User: A tyrosine sits amid a strand at the binding site of this target, a cupin type-2 domain-containing protein from Mycoplasmopsis gallinarum. The binder is a nanobody.

Target sequence: MKNLEVHNLHKIVKKISKNQEINYLVTKKDDFELELIFSNHAKTTWLTDKRYEYVFLIKGKAEIETENKQKIKLKSGDFFLIKPNLKHQVVKTSKKVIWIAIYHN

Starting nanobody: QVQLQESGGGLVQPGGSLRLSCIASGRTDSFNVMGWFRQVPGKERTFVSGINLNSDGTYYVNSVKGRFTISRDRAKNTVYLQMNSLKPEDTAVYYCAAARDIDDWDYWGQGTQVTVSS

Folding the sequences together gives this model.
């Protein structure tokens, strides 16, 4: 496709069941990955990744915990870097949450 | 009328792989998304993965991200779910489904059993 295609983050997933988290893969290359994450009152398992992960909270509220017992409350507009191998968990989210996650080596 | 036919289920050891296939036939122009749900006995069906047939955008629930890959062959009207690093908790009946959008699933296959056990 050689045309410019416009997408709206709020229209990609309009409804999401309670306790669900859906990942929409925008692009993945050998050294780069971009995804959108949609959550409704979601909790993840403990996560880790060997890559750098930049996370942007576009809509909603969330709370995360790191392996060092740091607990962080997040609101729309917050963003942060998860350095390689830092274990973390999404403890909870509000009803409608949209994240952008960018991974690079 | 839309018919969805799954195949590829089976028994596998933890850490193993399976590839599920779903062939769509009939009015295939009546839906824009195909995907997979799974169901453990006594529980509700839950979404696993989906693919937008117009944009090739892919969707995954967090529990399978990085382990499962959805893809499709447009010429064969077939969607695949490559399931790697399988865990006992992935044991379920897997249903192919089709929808006008990710939020509203209209068509369902009959299901294929995936069992992950030692």
């Amino acid at each position: 496709m050689k045309n410019l295609e416009v997408h709206n983050l709020h229209k990609i997933v309009k409804k999401i069941s309670k306790n669900q988290e859906i990942n929409y893969l925008v692009t993945k290359k050998d050294d780069f990955e971009l995804e959108l994450i949609f959550s409704n009152h979601a909790k993840t398992t403990w996560l880790t990744d060997k890559r750098y992960e930049y996370v942007f909270l576009i809509k909603g509220k969330a709370e995360i915990e790191t392996e060092n017992k740091q607990k962080i409350k997040l609101k729309s507009g917050d963003f942060f870097l998860i350095k390689p191998n830092l274990k973390h968990q999404v403890v909870k989210t509000s009803k409608k949450v949209i994240w952008i996650a960018i991974y690079h080596n | 009328q839309v018919q969805l036919q799954e195949s590829g289920g089976g028994l596998v050891q933890p850490g193993g792989s399976l590839r599920l296939s779903c062939i769509a036939s009939g009015r295939t122009d009546s839906f824009n998304v195909m995907g997979w749900f799974r169901q453990v006995p006594g529980k509700e069906r839950t979404f696993v993965s989906g693919i937008n047939l117009n944009s090739d955008g892919t969707y995954y629930v967090n529990s399978v991200k990085g382990r499962f890959t959805i893809s499709r062959d447009r010429a064969k009207n077939t969607v695949y779910l490559q399931m790697n690093s399988l865990k006992p908790e992935d044991t379920a009946v897997y249903y192919c489904a089709a929808a006008r959008d990710i939020d509203d699933w209209d068509y369902w296959g009959q299901g294929t059993q995936v069992t992950v056990s030692s």

How do they meet?

Reply: That tyrosine is the target's Tyr24. Binder residues Thr58, Tyr60 and Asn62 pair with its strand through backbone hydrogen bonds, while CDR3 reaches the target loop bearing Val13, Lys14 and Lys15. Numbering is sequential along each chain, without an antibody scheme. All structures and outcomes here are computed predictions, untested by experiment. Each round mutates the best binder so far, the parent sequence, and is compared with it.

User: Asn54, in CDR2, has no steady target contact. Does Asn54 to Ser leave binding increased, decreased or unchanged?

Reply: Essentially unchanged, as predicted. The serine only grazes target Glu5, and a salt bridge appearing between binder Asp104 and target Lys15 brings no evident benefit. The parent sequence stays.

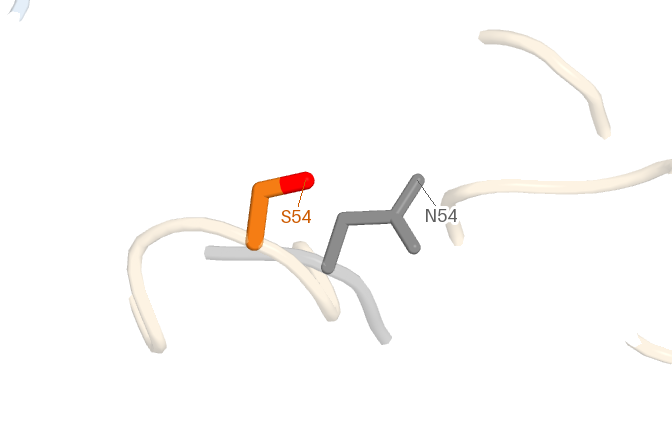
Asn54 to Ser, with no target residue near enough to draw; close-ups show old side chains gray, new ones orange and target residues blue. The close-ups each come from a single predicted structure, whose polar contacts are dashed; the discussion ignores those that don't recur across predictions.

User: Asp103, in CDR3, rests against target Lys14 and Lys15 and hydrogen-bonds to their backbone. True or false: Asp103 to Leu strengthens binding.

Reply: False; predicted binding gets weaker, and the binder cannot be placed reliably. Leucine's side chain cannot form hydrogen bonds, which probably explains the loss.

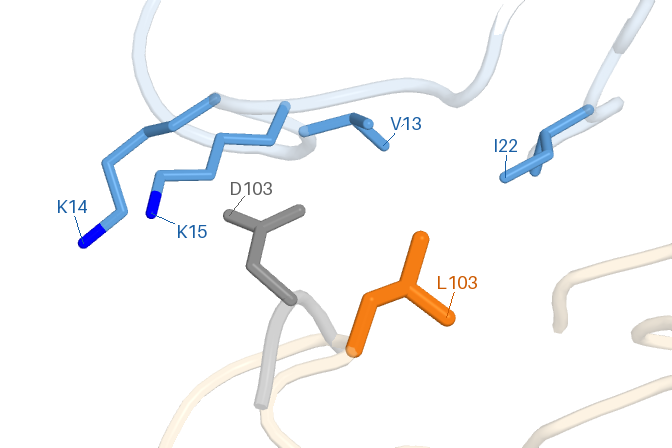
Asp103 to Leu, with target Val13, Lys14, Lys15 and Ile22.

User: Tyr59, in CDR2, lies against target Ile12, Val13, Ile22 and Tyr24. If the binder carried Tyr59 to Lys along with Asp103 to Leu, would binding get stronger?

Reply: No, it is predicted to weaken, with no dependable pose. A charge seems ill suited to that hydrophobic patch, but the leucine is unfavorable alone, so lysine's share is unclear.

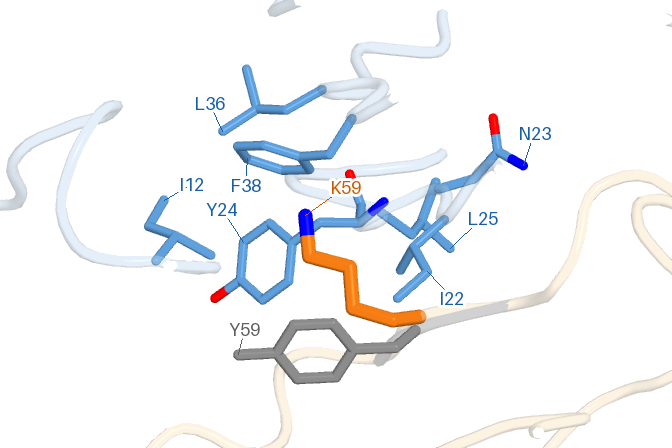
Tyr59 to Lys, with target Ile12, Ile22, Tyr24 and their neighbors.

User: Take Tyr59 to Arg alone, at that same patch. Stronger or weaker?

Reply: Weaker, in the prediction, and the pose is uncertain. Arginine likely covers those nonpolar side chains less well than an aromatic ring.

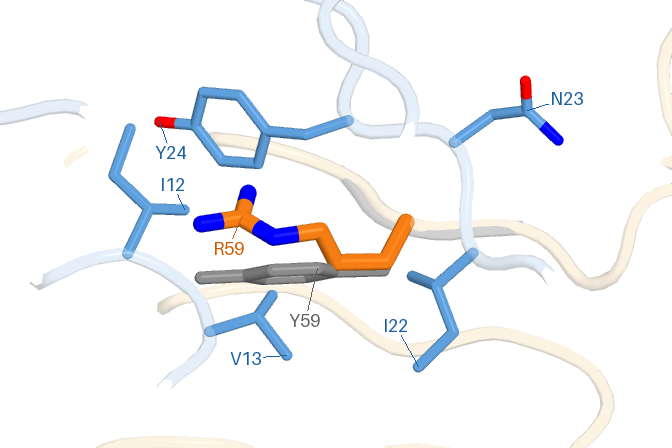
Tyr59 to Arg, with target Ile12, Val13, Ile22 and Tyr24.

User: Ile102, in CDR3, leans on target Val13. Suppose Tyr59 to Trp and Ile102 to Asn were introduced together. What would happen?

Reply: Binding would probably weaken, and no clear pose emerges. Tryptophan may be too bulky, or asparagine too polar for the valine; this round cannot separate them.

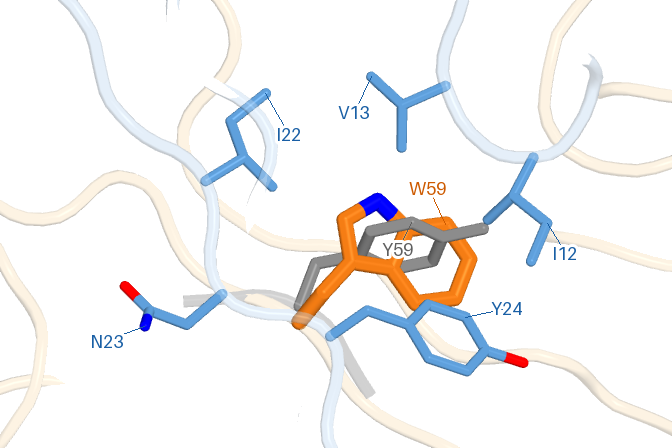
Tyr59 to Trp, with target Ile12, Val13, Ile22 and Tyr24.

User: How would you classify Tyr59 to Val, which replaces the ring on the hydrophobic patch with a small nonpolar group?

Reply: Predicted binding is decreased, without a settled pose. Hydrophobicity alone seems insufficient, perhaps because valine cannot span the patch. After these rounds, the starting design is still the parent sequence.

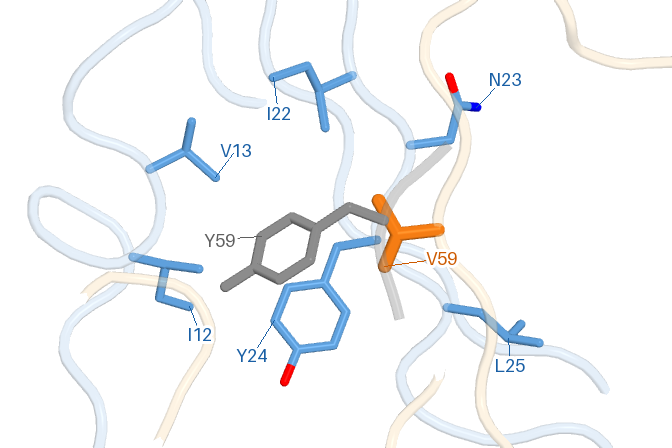
Tyr59 to Val, with target Ile12, Val13, Ile22 and Tyr24.

User: Asp56, in CDR2, makes no consistent target contact. True or false: Asp56 to Phe strengthens binding.

Reply: True, predicted binding improves, and this becomes the parent sequence. Phe56 settles against target His7 and Val26 and makes a backbone hydrogen bond to Tyr24. Elsewhere, binder Asn52 hydrogen-bonds to target Tyr24, binder Tyr60 meets target Leu25, and binder Asp104 forms a salt bridge with target Lys15. The ring probably buries surface that aspartate leaves unused, steadying the loop.

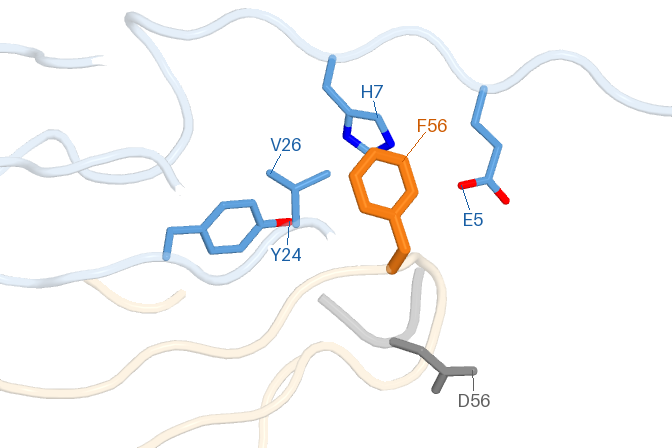
Asp56 to Phe, with target Glu5, His7, Tyr24 and Val26.

User: If the binder carried Tyr59 to Arg on the hydrophobic patch, plus Asp104 to Tyr at that CDR3 salt bridge, would binding get stronger?

Reply: No, the prediction is far weaker, with no reliable placement. Tyrosine cannot keep the salt bridge, but the arginine is already unfavorable, so the cost at position 104 is unknown.

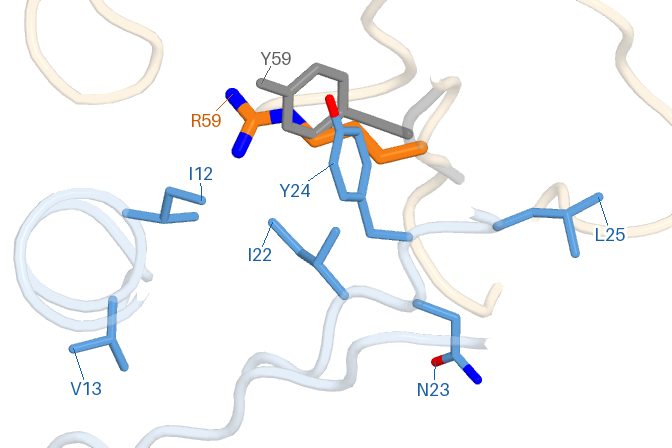
Tyr59 to Arg, with target Ile12, Val13, Ile22 and Tyr24.

User: Next come Asn54 to Ser and Ile102 to Thr. Asn54 now skims target Glu5, and Ile102 contacts target Val13. Stronger or weaker?

Reply: Much weaker, as modelled, and the pose is unresolved. The serine is neutral alone in the starting design, so suspicion falls on threonine, which offers the valine less nonpolar surface.

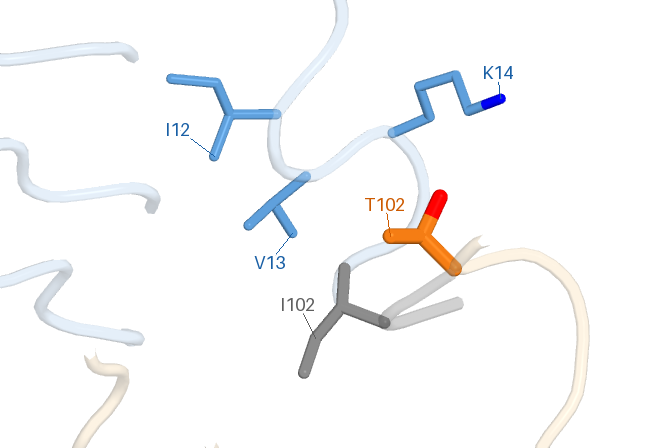
Ile102 to Thr, with target Ile12, Val13 and Lys14.

User: In CDR2, Gly57 lightly touches target Tyr24 and Leu25, and Thr58 pairs backbones with Leu25. Suppose we introduce Gly57 to Leu and Thr58 to Phe. What happens?

Reply: Binding would probably weaken sharply, with no trustworthy pose. Two larger side chains might disturb the strand pairing, though either could be responsible.

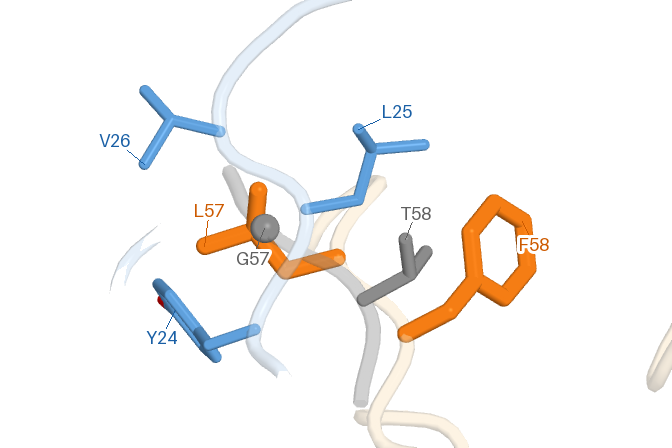
Gly57 to Leu and Thr58 to Phe, with target Tyr24, Leu25 and Val26.

User: Then classify Gly57 to Leu alone, beside the same target residues.

Reply: Predicted binding is greatly decreased, again without a clear pose. The loop may lack room for a side chain, or need a backbone shape that favors glycine. Leucine alone could account for the previous result.

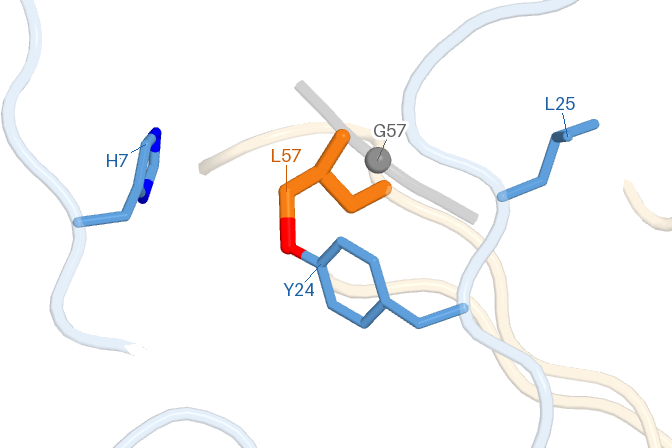
Gly57 to Leu, with target His7, Tyr24 and Leu25.

User: Tyr59 still covers the hydrophobic patch. True or false: with Phe56 present, Tyr59 to Arg alone strengthens binding.

Reply: False; predicted binding gets far weaker, and the placement is uncertain. The contacts at position 56 apparently cannot compensate for losing the tyrosine.

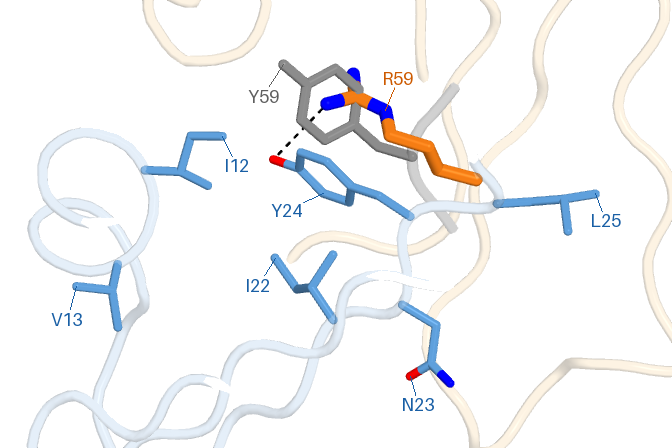
Tyr59 to Arg, with target Ile12, Val13, Ile22 and Tyr24.

User: Ser55, in CDR2, brushes target Glu5 and His7, while Phe56 contacts His7, Val26 and Tyr24. Would Ser55 to Asn with Phe56 to His make binding stronger?

Reply: No, it is expected to weaken greatly, with no firm pose. The smaller, more polar histidine may cover Val26 poorly, though the asparagine could contribute. The Phe56 design remains the parent sequence.

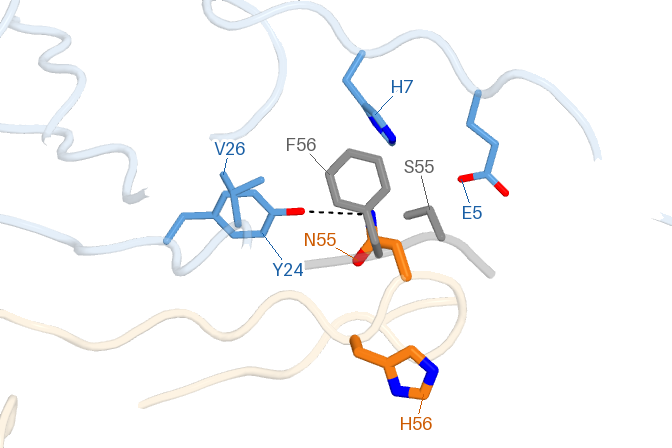
Ser55 to Asn and Phe56 to His, with target Glu5, His7, Tyr24 and Val26.

User: In CDR3, Ala99 has no steady contact, and Asp103 bonds to the backbone of target Lys14 and Lys15. With Ala99 to Gly and Asp103 to Asn, is binding stronger or weaker?

Reply: Far stronger, by prediction, and both mutations enter the parent sequence. Asn103 hydrogen-bonds to the backbone of target Ile12 and Lys14 and rests against Lys14, while Gly99 makes no lasting contact. Binder Phe56 gains packing with target Tyr24, as does binder Asn62 with target Glu21, though binder Tyr59 loses target Val13. An amide can both donate and accept hydrogen bonds, which may suit this backbone, but glycine could also help by relaxing the loop. Neither is tested alone.

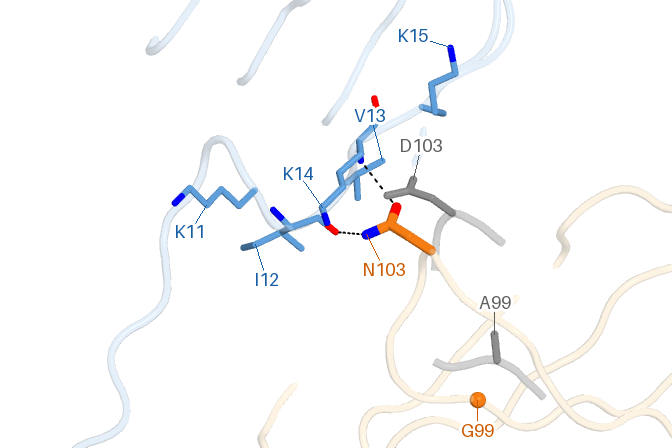
Asp103 to Asn and Ala99 to Gly, with the target loop from Lys11 to Lys15.

User: In CDR2, Asn52 now only grazes target Tyr24, and Asn54 grazes target Glu5. Suppose we make Asn52 to Asp and Asn54 to Ser. What happens?

Reply: Binding would probably weaken greatly, so the parent sequence stays. Neither new residue holds a contact. Binder Ser55 gains a hydrogen bond to target Tyr24, but Phe56 loses its packing with target His7 and Tyr24 and its backbone hydrogen bond. Given the serine's earlier neutrality, aspartate is the likelier cause, perhaps by reshaping the loop.

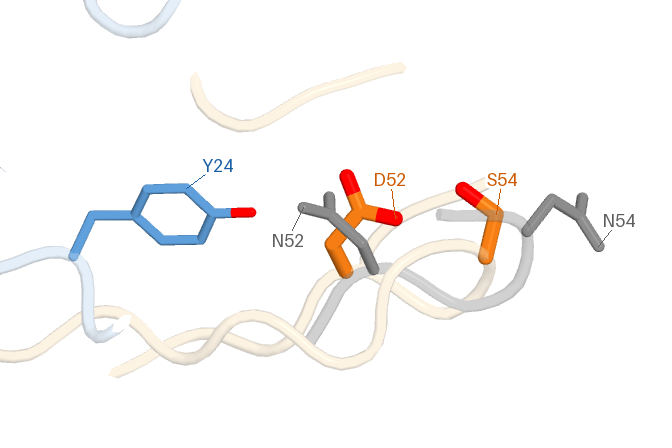
Asn52 to Asp and Asn54 to Ser, with target Tyr24.

User: Phe31, in CDR1, has no steady contact, and Ser55 now hydrogen-bonds to target Glu5. Classify Phe31 to Leu with Ser55 to Gly.

Reply: Predicted binding is increased, and both join the parent sequence. Leu31 also lacks steady contact, and Gly55 merely brushes Glu5, so the contacts do not explain the gain. Glycine might ease the turn before Phe56, but neither mutation can be credited separately.

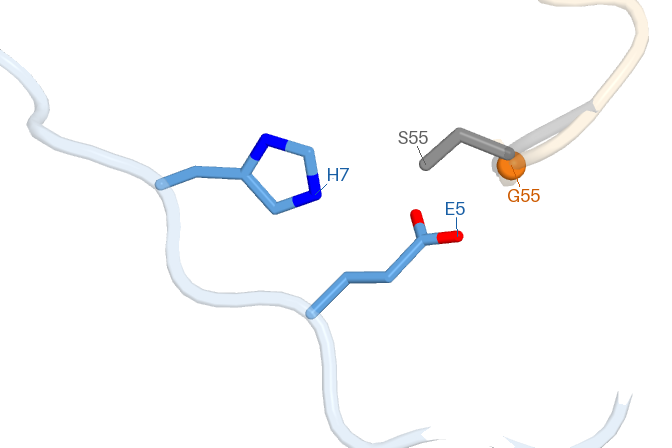
Ser55 to Gly, with target Glu5 and His7.

User: Asn52 again hydrogen-bonds to target Tyr24, and Gly57 skims Tyr24, Leu25 and Val26. True or false: Asn52 to Ser with Gly57 to Leu strengthens binding.

Reply: False; predicted binding gets far weaker, with no dependable pose. The leucine is damaging alone in an earlier round, so serine's effect is unknown.

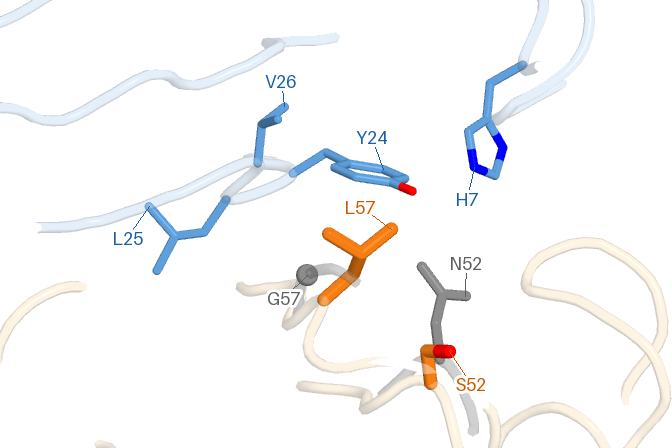
Gly57 to Leu and Asn52 to Ser, with target His7, Tyr24, Leu25 and Val26.

User: Which design is best overall, and what does this target want?

Reply: The best carries Phe31 to Leu, Ser55 to Gly, Asp56 to Phe, Ala99 to Gly and Asp103 to Asn. It is predicted to bind far better than the start, with moderate confidence in its interface.

Final sequence: QVQLQESGGGLVQPGGSLRLSCIASGRTDSLNVMGWFRQVPGKERTFVSGINLNGFGTYYVNSVKGRFTISRDRAKNTVYLQMNSLKPEDTAVYYCAAGRDINDWDYWGQGTQVTVSS

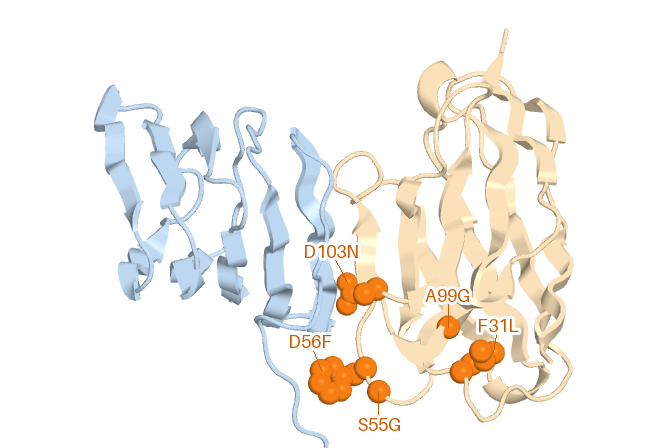
The final complex, with the target pale blue, the binder pale orange and side chains differing from the start as orange spheres.

The predictions favor backbone pairing of binder Thr58, Tyr60 and Asn62 with target Leu25, Asn23 and Glu21. Alongside, framework Phe47 meets target Ile22 and Lys65 forms a salt bridge with target Glu35, though neither is varied.

They favor two aromatic anchors on the binder: Tyr59 on target Ile12, Ile22 and Tyr24, and Phe56 on target His7 and Val26, with glycine between them at 57. On evidence from paired mutations, they also favor Asn52 beside target Tyr24, nonpolar Ile102 against target Val13, and Asn103 bonding to the target loop's backbone, in a design with glycines at 55 and 99. They disfavor charged or small side chains at binder position 59, leucine at 57 or 103 and, less certainly, aspartate at 52, histidine at 56 and polar residues at 102.